Target, a DinB superfamily protein from Chitinophaga: MSAAIKIIRRSREQLVELIDRTSVNQLNKIPQGFRNNIIWNIGHLLVALEGITYRRAGLPLNVDPVLVTRYGKGSIPAGDTDENEIAEIKSLLVSSIDCIEVCYMREGFANYTPWTTSQGFELPDIDAALAFGAYHEGLHSNCIDTLLKFIQ

Starting design, a 65-residue minibinder: SRLRRLEGWKKRTRANVKRQIAEVKAELAKDPDNKIDQLELRVLRAKLAEAEYWLAIVRAQIAAS

Predicted starting complex, target first:
């Protein structure tokens, strides 16, 4: 199994634990001076990884289009994420990695379309994409850690 | 409506997962020790349970609206 997939999976497990110990109100809070909240960062990790894996390989995403619209790049919270959607995001955090792992093991990302992120990361194949995915988990985990300091 | 579109998506997901489960089970019948097929079947069963659960939630929300 890819080292990047293992790292991402552990990050997702930590996010599940965070959701379990954080109220709906805290997950949705946008502190003074911030543009988003904890649940947006979590949902963003979920949908962004689908884009940099499945979409770039010409495959359909494994998340509902509603989630892509609400949490995709360039979005901001347009209202509270309700308890049902939080619970759905929570279950998808790990199950989405299981799906990516199966697809990876079957060489399903073989037709990956090379691209360069807006930050200049060159992603020529699925292995580079997954390595970037692990880095991206860290960026948003740090955003979440910062938000946590300002909600209590 | 937004809930009706979401219901449609959940129904299609459930149907797709059911087809994938049937295919993987047929492959496992030919080679029961295939580790990738074993893993995929476990993942697909969990995905089916998710789709069924969330379809039920959406339908309850439609009924209450």

The site is a mostly helical face of the target, running from N84 to R106, together with the loop from N62 to P65. The binder's second helix lies along this face, with I36, L39 and V43 on a largely nonpolar patch around target V102, D37 and E40 paired with target R106, and W54 and I57 at the far end near target N84. The binder's first helix reaches the loop through W9 and K10. All structures and binding effects described here are computed, and none has been measured. Each candidate is made from, and compared with, the best design so far, called the incumbent.

With K10H+I57V, predicted binding is improved. In the first helix, K10 forms salt bridges with target D64 and E88, whereas H10 only grazes E88. Binder R5 takes over the pairing with D64 and also rests against target V66. In the second helix, the smaller V57 keeps little contact with target N84, and binder W54 loses touch with that residue. The newly engaged R5 may outweigh these losses, but neither edit can be credited alone. Both are carried forward.

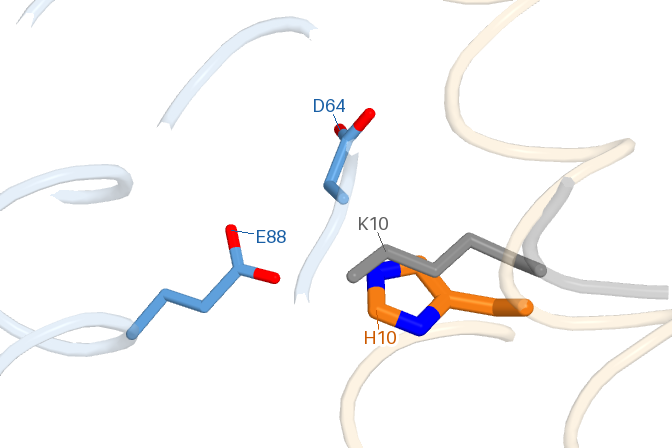
K10H beside target D64 and E88, with the old side chain in gray, the new one in orange and target residues in blue. Each close-up shows one of several predicted models, with close polar atoms joined by dashes; the description keeps to bonds found in a majority of the models.

R2K+I36Q is predicted to destabilize the complex severely, leaving no reliable placement for the binder. R2 has only marginal contact with target D82, while I36 lies against target M105 and R106. Putting a polar amide in place of that hydrocarbon side chain is the likelier cause, though the edits are not separated.

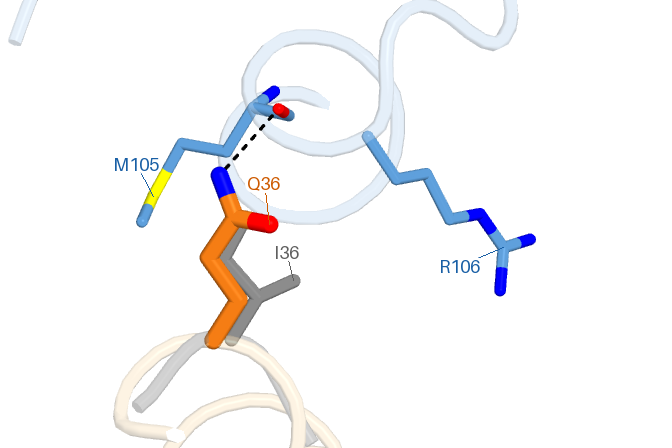
I36Q with target M105 and R106.

The predicted effect of K47L+Q61L is strongly negative, and no dependable binding mode emerges. In the incumbent's second helix, K47 hydrogen bonds to target N62 and lies against C99, and Q61 hydrogen bonds to target N84. Leucine side chains can make neither bond, so the loss may arise at either position.

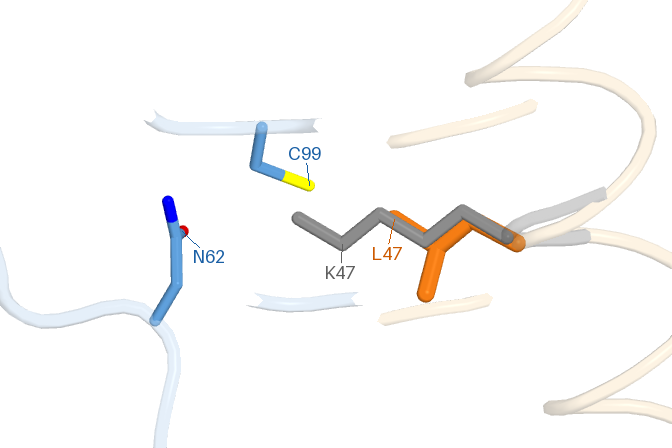
K47L laid onto the earlier design's pose, with target N62 and C99.

K47M+Q61S also greatly reduces predicted binding, with the binder's position uncertain. Methionine approximates lysine's shape without the charged tip that bonds to target N62, and serine is polar but may be too short to reach target N84. Again, the two effects cannot be told apart.

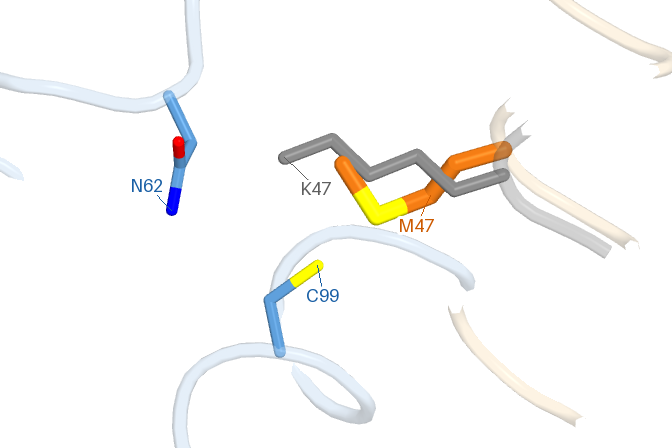
K47M with target N62 and C99.

For I36S+K47R, predicted binding falls sharply and the complex cannot be modelled with confidence. Arginine preserves a long, positive side chain near target N62 and C99, whereas serine removes most of the surface that I36 presents to target M105 and R106. Both candidates with a polar residue at position 36 fare badly, which suggests a need for nonpolar bulk there, although each carries a second edit.

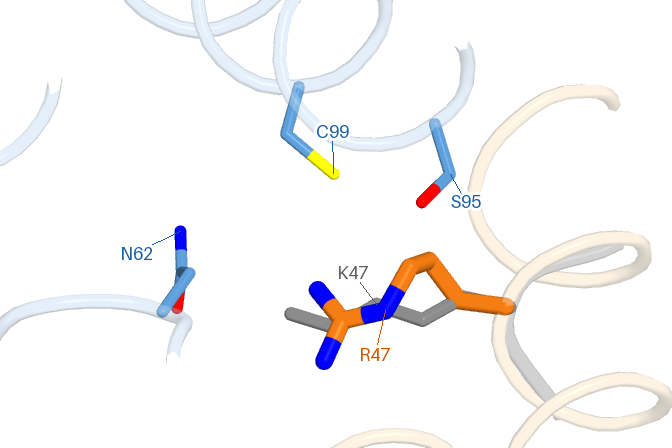
K47R with target N62, S95 and C99.

W9L is predicted to destabilize the complex greatly, and the binder has no well-defined pose. W9 spreads its indole ring over target V63, D64 and P65. Leucine is also hydrophobic but covers less area and cannot donate a hydrogen bond, so the loop appears to need more than nonpolar character.

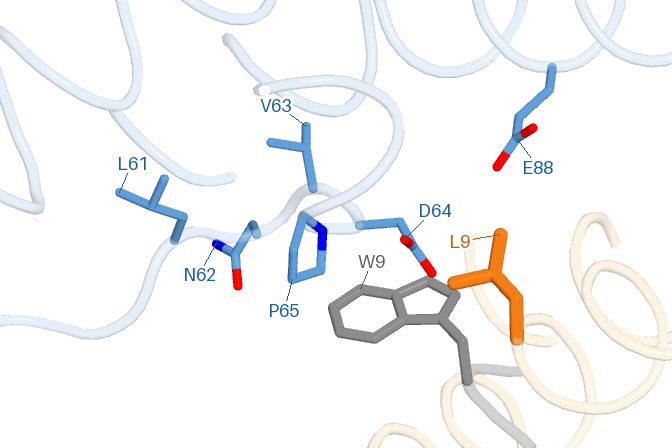
W9L with the target loop from L61 to P65, and E88.

H10D has a large negative predicted effect, with no trustworthy model of the complex. H10 makes only light contact with target E88, so lost packing is an unlikely explanation. More plausibly, the new carboxylate is repelled by E88 and the nearby target D64.

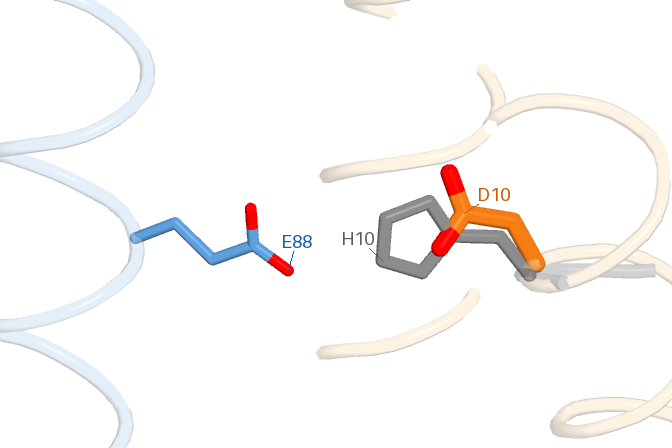
H10D laid onto the earlier design's pose, with target E88.

Under S1G+H10R, predicted binding is reduced. Position 1 has no consistent contact with the target as either serine or glycine. R10 gains a salt bridge with target E88, but binder R5 loses its contacts with target D64 and V66. R5 is likewise disengaged when position 10 is lysine, so a long, positive side chain here may compete with it.

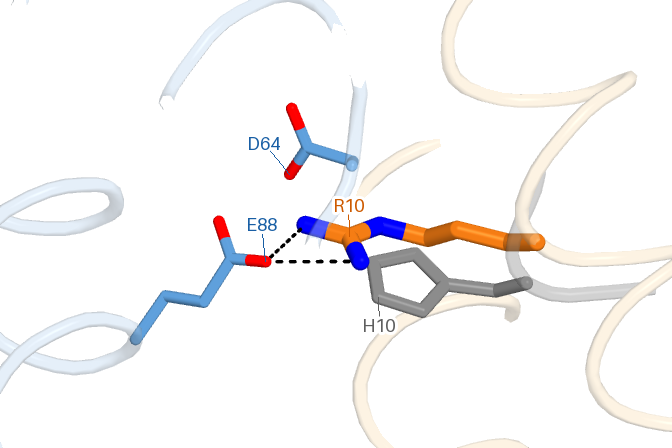
H10R with target D64 and E88.

V43F+W54L is predicted to destabilize the complex substantially. V43 fits against target D98, C99 and V102, and the larger F43 no longer meets C99. L54 keeps tryptophan's contact with target A87 but not with E88. Elsewhere, binder W9 separates from target P65, and binder L39 from V102. The phenyl ring may prop the helix away from the target, the leucine may cover too little, or both.

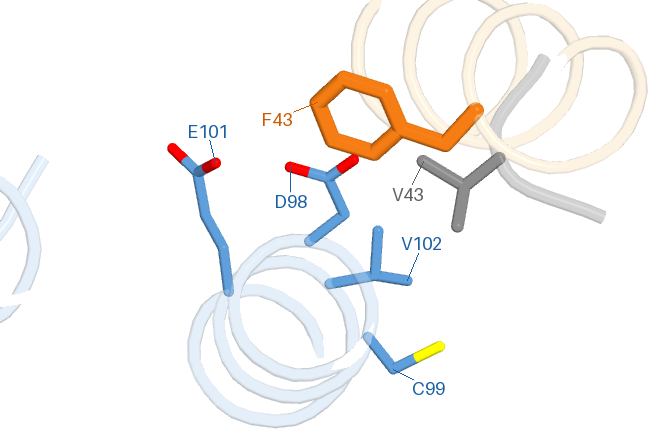
V43F with target D98, C99, E101 and V102.

The predicted effect of K47R+V58T is positive. R47 stays against target C99 but lacks lysine's hydrogen bond to N62, and position 58 makes no lasting target contact before or after. These contacts do not explain the gain. They do show that the N62 bond is dispensable, and the tolerance of arginine here points to I36S as the problem in I36S+K47R. The candidate becomes the incumbent.

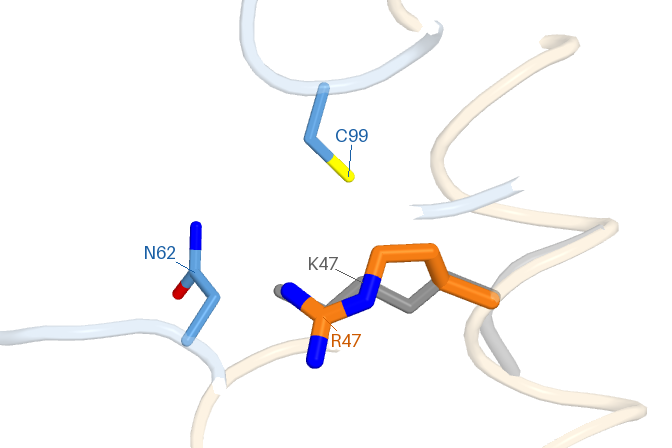
K47R with target N62 and C99.

With E40D+R47Q, predicted binding is greatly reduced. D40 retains the contact with target V102 and the salt bridge with R106, and Q47 still meets target C99. The visible change is in the first helix, where R5 leaves target D64 and V66 while L6 moves against D64. A shorter acid at 40 or the loss of charge at 47 could shift the binder, but the local contacts do not identify the cause.

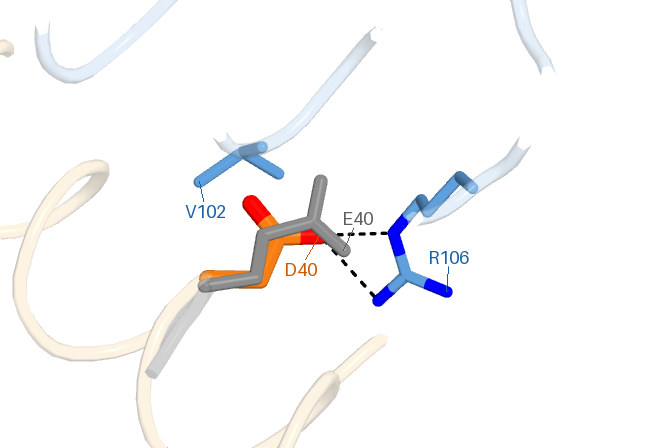
E40D with target V102 and R106.

W54F is predicted to stabilize the complex. Phenylalanine covers the same target residues as tryptophan does in the incumbent, A87, E88 and S91, and binder Q61 regains a hydrogen bond to target N84. The smaller ring probably keeps a flat packing surface while letting this end of the helix settle more favorably. F54 is retained in the new incumbent.

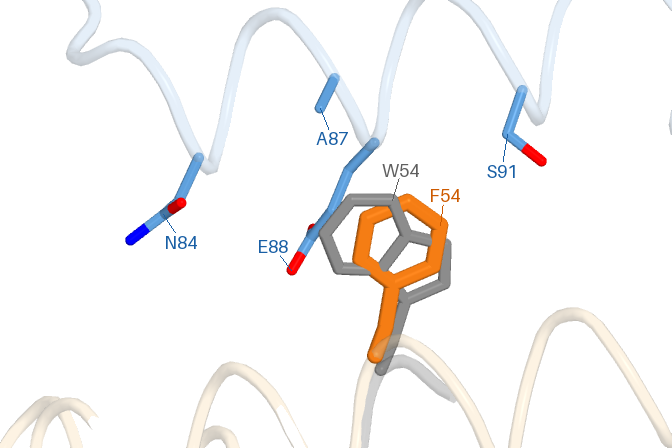
W54F with target N84, A87, E88 and S91.

W9R+V43K has a strongly negative predicted effect, and the binder finds no convincing placement. The edits remove the ring that covers target V63 to P65 and the compact side chain seated beside C99 and V102. Target D64 and D98 offer opposite charges nearby, but these apparently cannot compensate. Either edit could account for the loss.

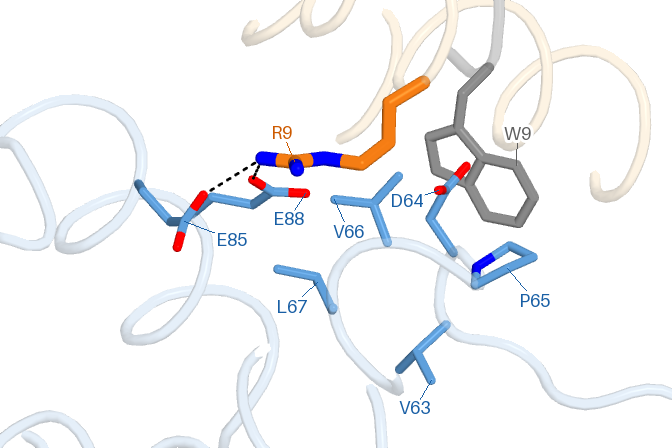
W9R with the target stretch from V63 to L67, plus E85 and E88.

E50L reduces predicted binding by a wide margin. E50, midway along the binder's contact with the target helix, hydrogen bonds to target S91 and S95, whereas L50 only brushes these serines and L92. The first helix also rearranges: R5 loses target D64 and V66, and H10 loses a hydrogen bond to E88, while L6 and W9 pick up contacts with D64 and N62, respectively. The serine bonds probably help hold the whole binder in register.

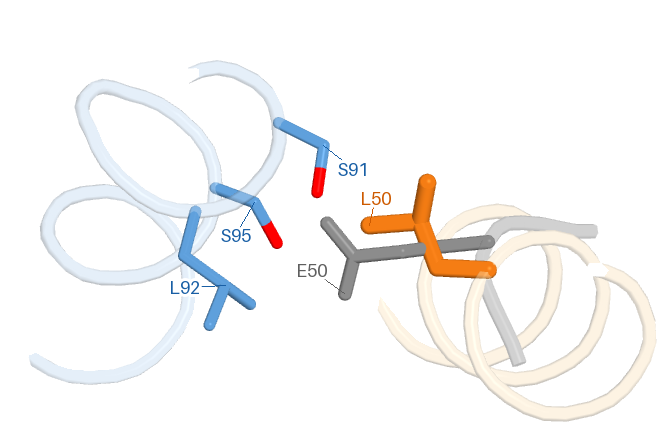
E50L with target S91, L92 and S95.

F54R is predicted to destabilize the complex severely, leaving the binding mode unresolved. The phenyl ring lies across target A87, E88 and S91. Although arginine could in principle pair with E88, this surface seems to favor a rigid aromatic face over a flexible, charged chain.

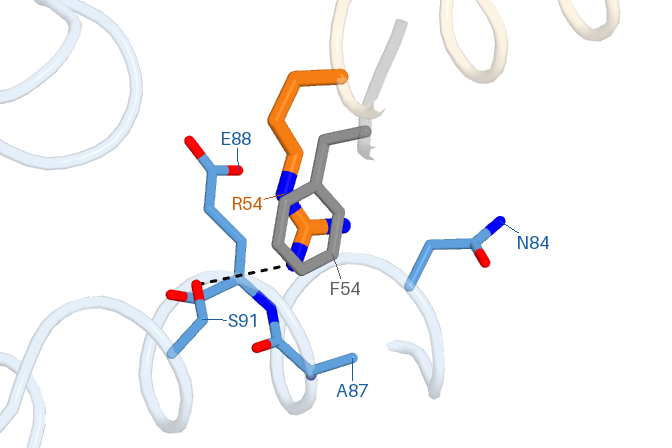
F54R with target N84, A87, E88 and S91.

Q61E leaves predicted binding essentially unchanged. E61 keeps the hydrogen bond to target N84 but loses glutamine's packing against it and brings a negative charge close to target D82. Binder H10 also loses its hydrogen bond to E88. These changes appear to cost little overall, and the incumbent keeps Q61.

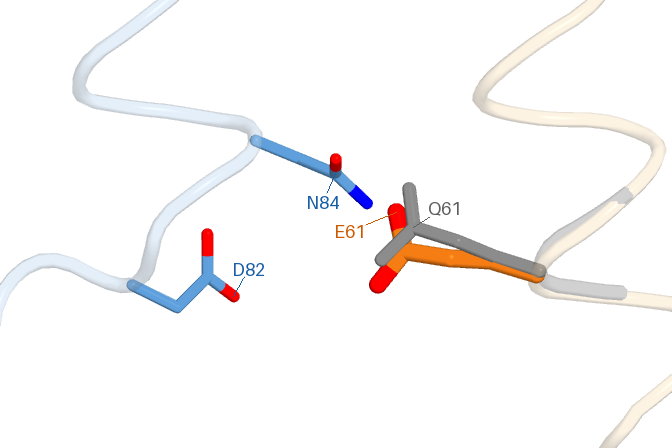
Q61E with target D82 and N84.

The best design is the incumbent established by W54F, and it carries K10H+K47R+W54F+I57V+V58T relative to the start. Its predicted binding is greatly improved over the starting design, and its interface is modelled with confidence.

Final design: SRLRRLEGWHKRTRANVKRQIAEVKAELAKDPDNKIDQLELRVLRARLAEAEYFLAVTRAQIAAS

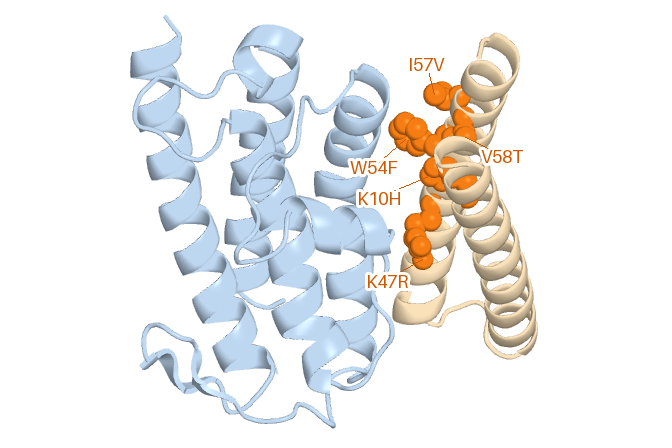
The whole final complex, with the target in pale blue, the binder in pale orange and side chains that differ from the start as orange spheres.

For this target, the predictions favor a binder that engages both the helical face and the adjacent loop. At the loop, they favor a broad ring at binder position 9 over target V63 to P65, and R5 paired with D64 and resting on V66. Histidine at 10 coexists with that pairing and can bond to target E88. Aspartate there is strongly disfavored, and lysine or arginine appears less suitable.

Along the helical face, the clearest predicted preferences are a hydrogen-bonding glutamate at 50, facing target S91 and S95, and an aromatic ring at 54, with phenylalanine ahead of tryptophan. Leucine at 50 and arginine at 54 are to be avoided. Position 61 bonds to target N84 as either glutamine or glutamate, with V57 packed alongside in the best design.

At the other end, that design places nonpolar I36, L39 and V43 on the patch around target V102 and M105, pairs acidic D37 and E40 with R106, and rests the long, basic R47 on C99. Evidence here comes from paired edits, and D37 and L39 are untested. Within those limits, the predictions argue against polar residues at 36, bulky or charged residues at 43, a shorter acid at 40 and neutral residues at 47.